Client: The target is a quercetin dioxygenase-like cupin family protein.

Target sequence: MHIIRSGSQPSRKGPDSWFTGDVRIDAPFQATEPAKVGGATVTFEPGARTAWHTHPLGQTLIVTQGRGWLQEWGNAPQALNQGDIAWIPPGVKHWHGACSDTAMVHIAIAEAENGSPVTWLEKVTDEQYPAS

Starting nanobody: AVQLQASGGGFVQPGGSLRLSCAASGFSVSIYKMGWFRQAPGKEREFVSAIRGGTGNTYYADSVKGRFTISRDNSKNTVYLQMNSLRAEDTATYYCAADILFYLIDDKEMEYWGQGTQVTVSS

Backbone model:
Amino acid sequence: MHIIRSGSQPSRKGPDSWFTGDVRIDAPFQATEPAKVGGATVTFEPGARTAWHTHPLGQTLIVTQGRGWLQEWGNAPQALNQGDIAWIPPGVKHWHGACSDTAMVHIAIAEAENGSPVTWLEKVTDEQYPAS
Amino acid sequence: AVQLQASGGGFVQPGGSLRLSCAASGFSVSIYKMGWFRQAPGKEREFVSAIRGGTGNTYYADSVKGRFTISRDNSKNTVYLQMNSLRAEDTATYYCAADILFYLIDDKEMEYWGQGTQVTVSS
């Protein structure tokens, strides 16, 4: 059994290649073999968001605070609210992040395939990001 | 504060061996991804080896596979690079680096970097 205590690890700035705006990654975890699951708590400041990306084995988002957006490529953005759980199927190009006027915190959970849980694509432009 | 201290560099003849150490403080090497990178004069810094936090899976650049072995000692909070069958091409400054993110990250995006230790392979 392994417990990662809240606040026991330094906070990590989200890499600039993965995000626009101010993002913090906290409490990252990775299961031991043979499990492939891992995740983290991700805090998005207002206006901050991921790049477009895919997950080879999908992604679960659990919104713990605030409000945000989730959008599949080619579809309208969907609001994310505190307490919501989103499932993004394997291979679906999408992004997620905070609303323009409030922060969002979610837990992200994904499984690795061939050592990677994600393929990062292009940034979400200001024109693509919802104004409200 | 997070600190990484690389040591164990030196002069060695081709075919020889060296063991590099990276002592960490401010975090646990059992949780972080730990890696070794190297930079020869006039060249870009390149990936050498990594060990993943949690699982302990190891990764190697093709140029060192079979010759170098990365390992960690959780009780000493230290990561090692055993370098065998050294070649002139292995001459570089070697850096250890750490990141809490367990999946592949471009070497310029690693969060913490130690001071380098020089390895010189010369006859």
């Amino acid at each position: 059994m392994h417990i990662i205590r809240s606040g026991s690890q330094p906070s990590r700035k989200g890499p600039d290649s993965w995000f626009t705006g101010d993002v913090r990654i906290d409490a990252p975890f990775q299961a031991t073999e043979p499990a492939k699951v891992g995740g983290a708590t991700v805090t998005f400041e207002p206006g901050a968001r991921t790049a477009w990306h895919t997950h080879p084995l999908g992604q679960t988002l659990i919104v713990t605070q605030g409000r945000g957006w989730l959008q599949e490529w080619g579809n309208a953005p969907q609001a994310l609210n505190q307490g919501d759980i989103a499932w993004i199927p394997p291979g679906v190009k999408h992004w997620h992040g905070a609303c323009s006027d409030t922060a969002m915190v979610h837990i992200a959970i994904a499984e690795a395939e061939n050592g990677s849980p994600v393929t990062w694509l292009e940034k979400v432009t200001d024109e693509q990001y919802p104004a409200s | 504060a997070v600190q990484l201290q690389a040591s164990g560099g030196g002069f060695v003849q081709p075919g020889g061996s060296l063991r590099l150490s990276c002592a960490a403080s401010g975090f646990s090497v059992s949780i972080y991804k730990m890696g070794w990178f190297r930079q020869a004069p006039g060249k870009e810094r390149e990936f050498v080896s990594a060990i993943r936090g949690g699982t302990g899976n190891t990764y190697y650049a093709d140029s060192v596979k079979g010759r170098f072995t990365i390992s960690r000692d959780n009780s000493k909070n230290t990561v090692y690079l055993q370098m065998n069958s050294l070649r002139a091409e292995d001459t570089a400054t070697y850096y250890c680096a750490a990141d809490i993110l367990f999946y592949l990250i471009d070497d310029k995006e690693m969060e913490y970097w130690g001071q380098g230790t020089q390895v010189t392979v010369s006859s």

Consultant: Every structure and binding outcome here is a computed prediction, and none comes from an experiment.

Client: Numbering the nanobody sequentially, the first design swaps T to S at position 55 and I to L at position 100. What happens?

Consultant: It is predicted to bind more weakly than the start, which remains the baseline. Originally, T55 in CDR2 rests against target T32, and I100 in CDR3 against target R12 and P28. The variant has no reliable pose, so its contacts cannot explain the loss.

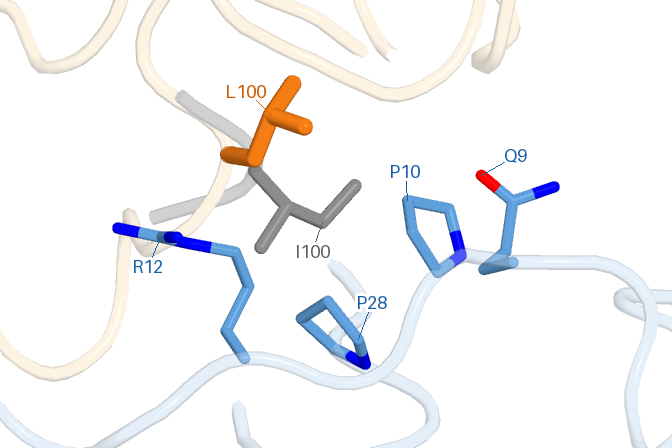
I to L at position 100, with the old side chain gray, the new one orange, and target Q9, P10, R12 and P28 blue. Only one of the repeated predictions is pictured each time, with dashes for its possible hydrogen bonds; the text follows the consensus of the predictions, so the two can differ.

Client: What about R to N at position 52 with E to D at position 109?

Consultant: This pair is predicted to bind more tightly and becomes the baseline. In CDR2, R52 only grazes target Q30 and G115, whereas N52 hydrogen-bonds to Q30. In CDR3, D109 keeps a backbone hydrogen bond to target R12 and a bond to S17, adding a bond and packing with W18. Shorter polar side chains may fit better, though neither swap is isolated.

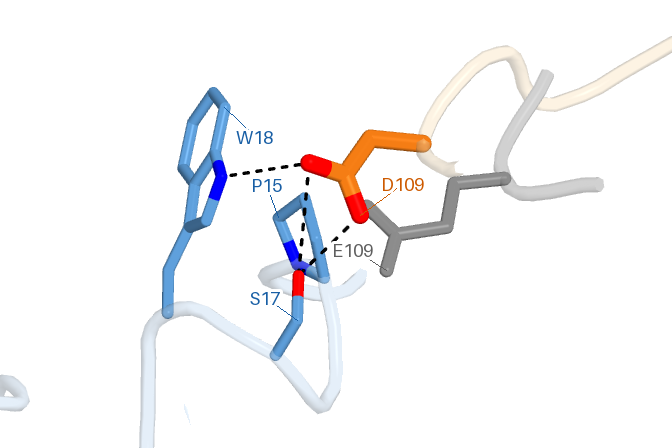
E to D at position 109, beside target P15, S17 and W18.

Client: And D to G at position 99?

Consultant: The design is predicted to bind far more weakly and cannot be placed with confidence. D99 in CDR3 forms a salt bridge with target R12. Glycine removes the charge and loosens the backbone, and either could hurt.

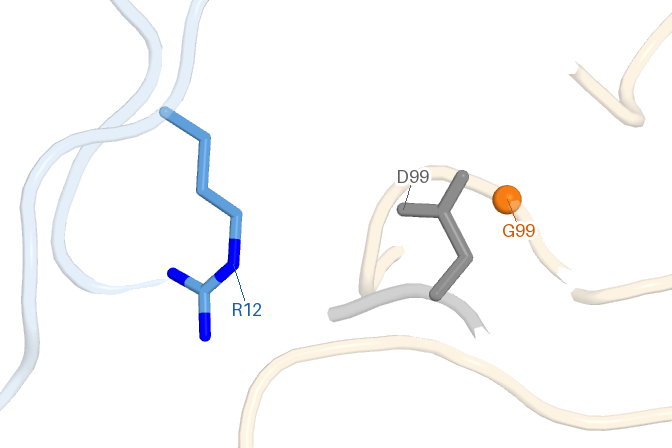
D to G at position 99, near target R12.

Client: How about Y to V at position 59, M to L at position 110 and E to P at position 111?

Consultant: Together they are predicted to bind much more weakly, with no dependable pose. In the baseline, Y59 in CDR2 hydrogen-bonds to target Q30, while in CDR3, E111 lies against target R12 and M110 brushes it. Valine lacks the hydroxyl and proline the charge, but the blame cannot be divided.

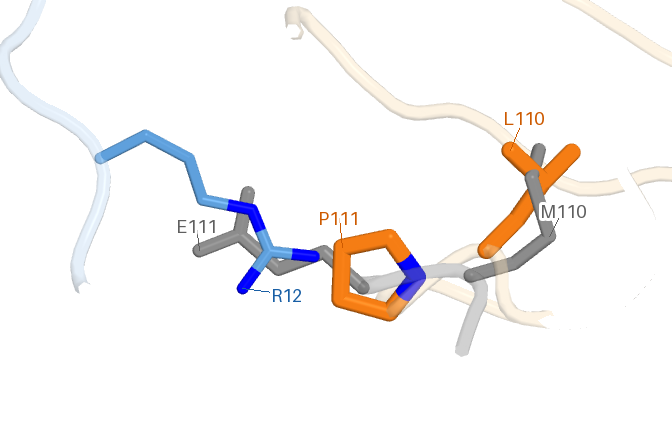
E to P at position 111 and M to L at position 110, overlaid on the earlier pose near target R12.

Client: What does L to I at position 101 do?

Consultant: The nanobody is predicted to bind more weakly. Its L101, in CDR3, nestles among target R12, P15, W18 and I25. Isoleucine branches closer to the backbone and may suit that largely hydrophobic patch less well, although its pose is uncertain.

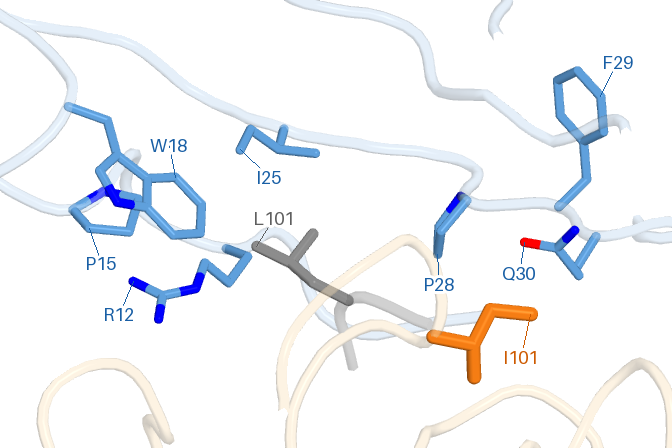
L to I at position 101, among target R12, P15, W18 and I25.

Client: And G to Q at position 54?

Consultant: This design is predicted to bind more tightly, so the swap joins the baseline. G54 in CDR2 has no lasting target contact, while glutamine reaches the backbone of target P28 with a hydrogen bond, a plausible source of the gain.

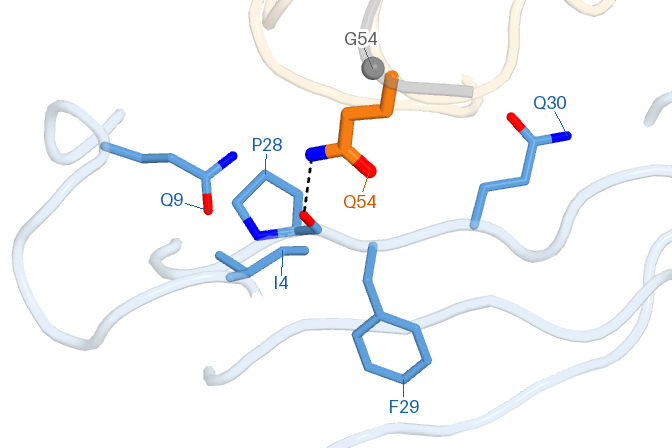
G to Q at position 54, near target P28, F29 and Q30.

Client: Suppose we combine Q to F at position 54, F to L at position 102 and L to G at position 104?

Consultant: That combination is predicted to bind far more weakly, and its placement is unclear. Phenylalanine cannot make Q54's bond to target P28. In CDR3, the swaps also shrink F102, which leans on target Q30, and L104, which meets target W18. Any of these could matter.

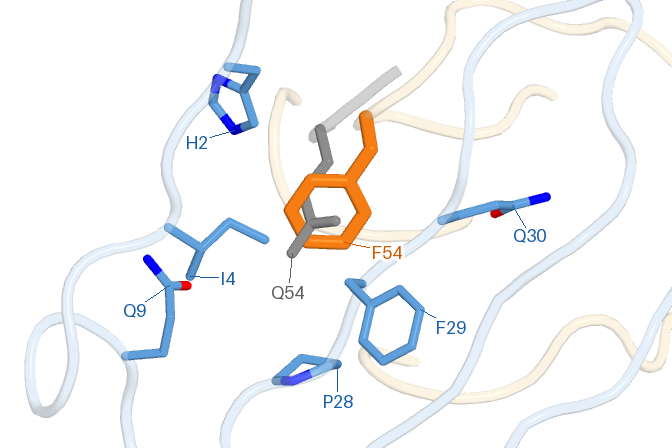
Q to F at position 54, near target I4, P28, F29 and Q30.

Client: What of D to S at position 99 with L to F at position 101?

Consultant: It is predicted to bind much more weakly, without a trustworthy pose. Serine cannot form the salt bridge to target R12, and phenylalanine may crowd leucine's spot by target W18 and I25. Both designs lacking D99 fall sharply, suggesting its charge matters.

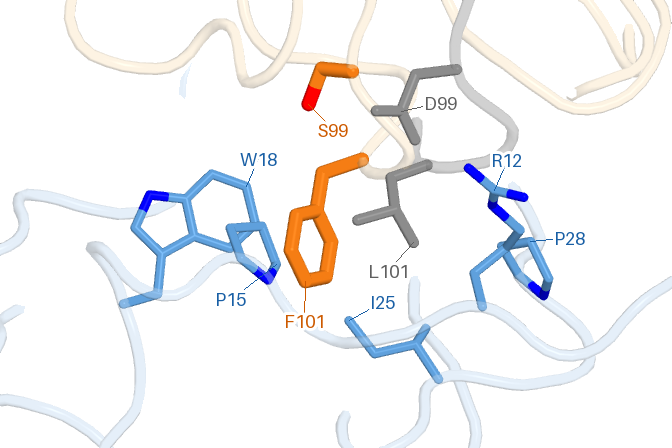
D to S at position 99 and L to F at position 101, with target R12, W18 and I25.

Client: How do K to T at position 33, T to S at position 55 and I to K at position 105 fare?

Consultant: The design is predicted to bind more tightly, and all three enter the baseline. Positions 33 in CDR1 and 105 in CDR3 have no consistent target contact before or after. S55 keeps threonine's packing against target Q30 and T32 and adds a hydrogen bond to Q30. Nearby, binder N57 gains bonds to target Q30 and the backbone of A31 and E33. CDR2 may settle better, but no single swap can take the credit.

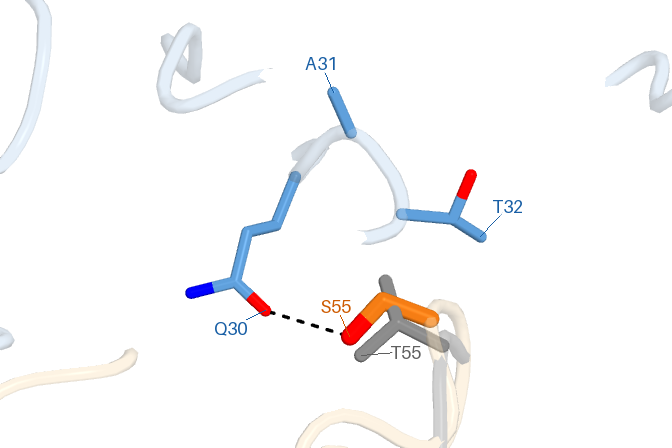
T to S at position 55, beside target Q30, A31 and T32.

Client: And Y to Q at position 103?

Consultant: It is predicted to bind about as tightly, so the baseline keeps tyrosine. Y103 in CDR3 touches target W18 and P117. Glutamine retains W18 and trades P117 for a hydrogen bond to target W120, while binder D109 picks up target P15. These changes may cancel out.

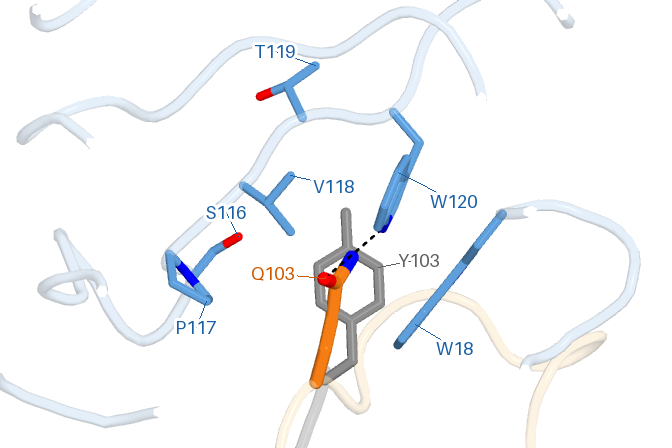
Y to Q at position 103, near target W18, P117 and W120.

Client: What happens with L to W at position 101?

Consultant: With tryptophan, the nanobody is predicted to bind more weakly. The ring touches target I25 and P28 but gives up leucine's contacts with R12, P15 and W18, perhaps because it is too bulky for the same space.

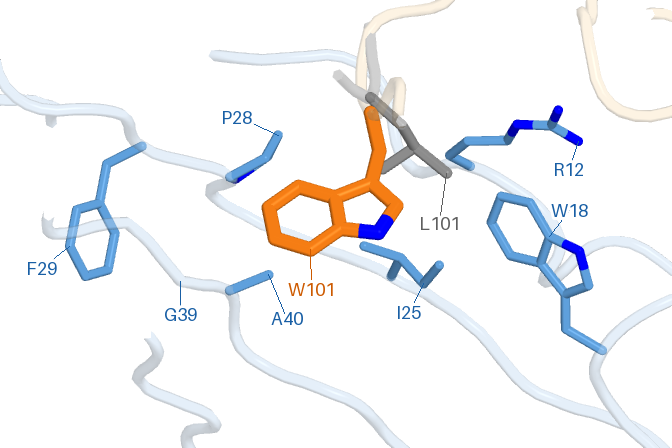
L to W at position 101, among target R12, W18, I25 and P28.

Client: And Q to Y at position 54?

Consultant: This one is predicted to bind more weakly. Tyrosine lies against target H2, I4, F29 and Q30, but the bond to P28's backbone disappears, as does binder N57's packing with target E33. The added surface apparently fails to compensate.

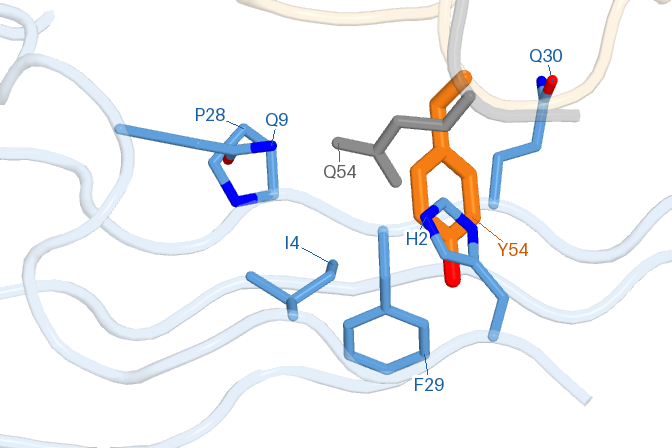
Q to Y at position 54, near target H2, I4, P28, F29 and Q30.

Client: How does I to F at position 100 compare?

Consultant: It is predicted to bind far more weakly than the baseline. Both side chains touch target Q9, P10, R12 and P28, so the contacts leave the drop unexplained.

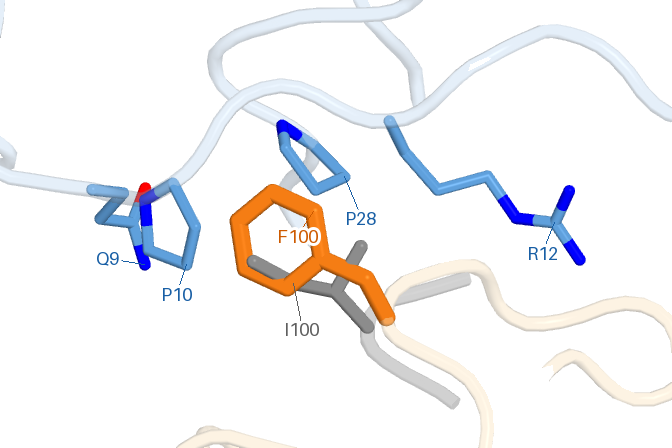
I to F at position 100, beside target Q9, P10, R12 and P28.

Client: What about N to S at position 57?

Consultant: The serine design is predicted to bind more weakly. N57 in CDR2 bonds to target Q30 and the backbone of A31 and E33, whereas serine bonds only to E33. Binder S55 also loses its bond to target Q30. Serine seems too short to sustain this network.

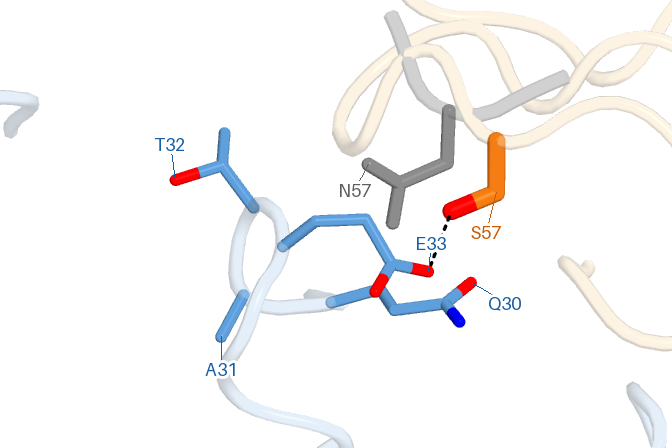
N to S at position 57, alongside target Q30, A31, T32 and E33.

Client: And N to S at position 57 together with I to L at position 100?

Consultant: Against the baseline, this pair is predicted to bind far more weakly. S57 scarcely reaches target E33, L100 keeps target P10, R12 and P28 but loses Q9, and binder Y59 loses its bond to target Q30. The drop exceeds that for serine alone, suggesting leucine adds a cost.

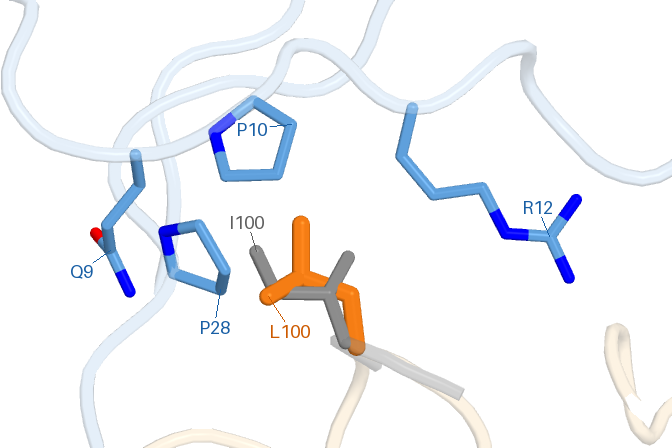
I to L at position 100, with target Q9, P10, R12 and P28.

Client: Which design comes out best overall?

Consultant: The one carrying T33, N52, Q54, S55, K105 and D109. It is predicted to bind far more tightly than the start, with moderate confidence in its modelled interface.

Its sequence: AVQLQASGGGFVQPGGSLRLSCAASGFSVSIYTMGWFRQAPGKEREFVSAINGQSGNTYYADSVKGRFTISRDNSKNTVYLQMNSLRAEDTATYYCAADILFYLKDDKDMEYWGQGTQVTVSS

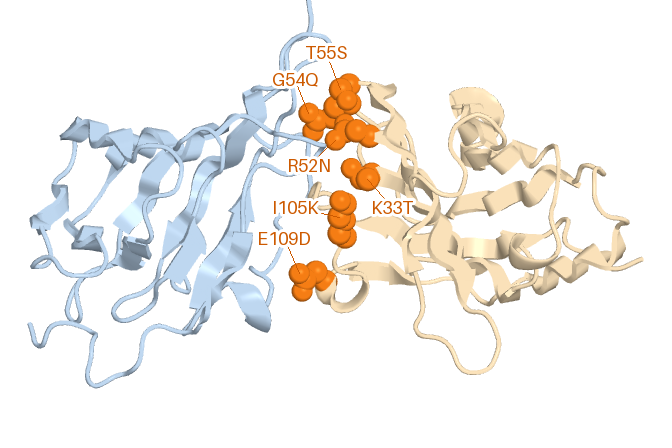
The whole final complex, with the target pale blue, the binder pale orange and side chains that differ from the start as orange spheres.

Client: So what does this target want from a binder?

Consultant: In CDR3, the predictions favor acidic D99 and E111 pairing with target R12, and D109 bonding to target S17 and W18. They favor aliphatic side chains of particular shapes: I100 against target P10 and P28, and L101 against target W18 and I25. Binder position 103 accepts tyrosine or glutamine.

In CDR2, they favor polar side chains along the target loop from P28 to E33, with binder Q54, S55, N57 and Y59 supplying hydrogen bonds and N52 resting against target Q30. They argue against removing the charge at binder position 99, shortening 57, interchanging leucine and isoleucine at 100 or 101, and placing aromatic rings at 54, 100 or 101.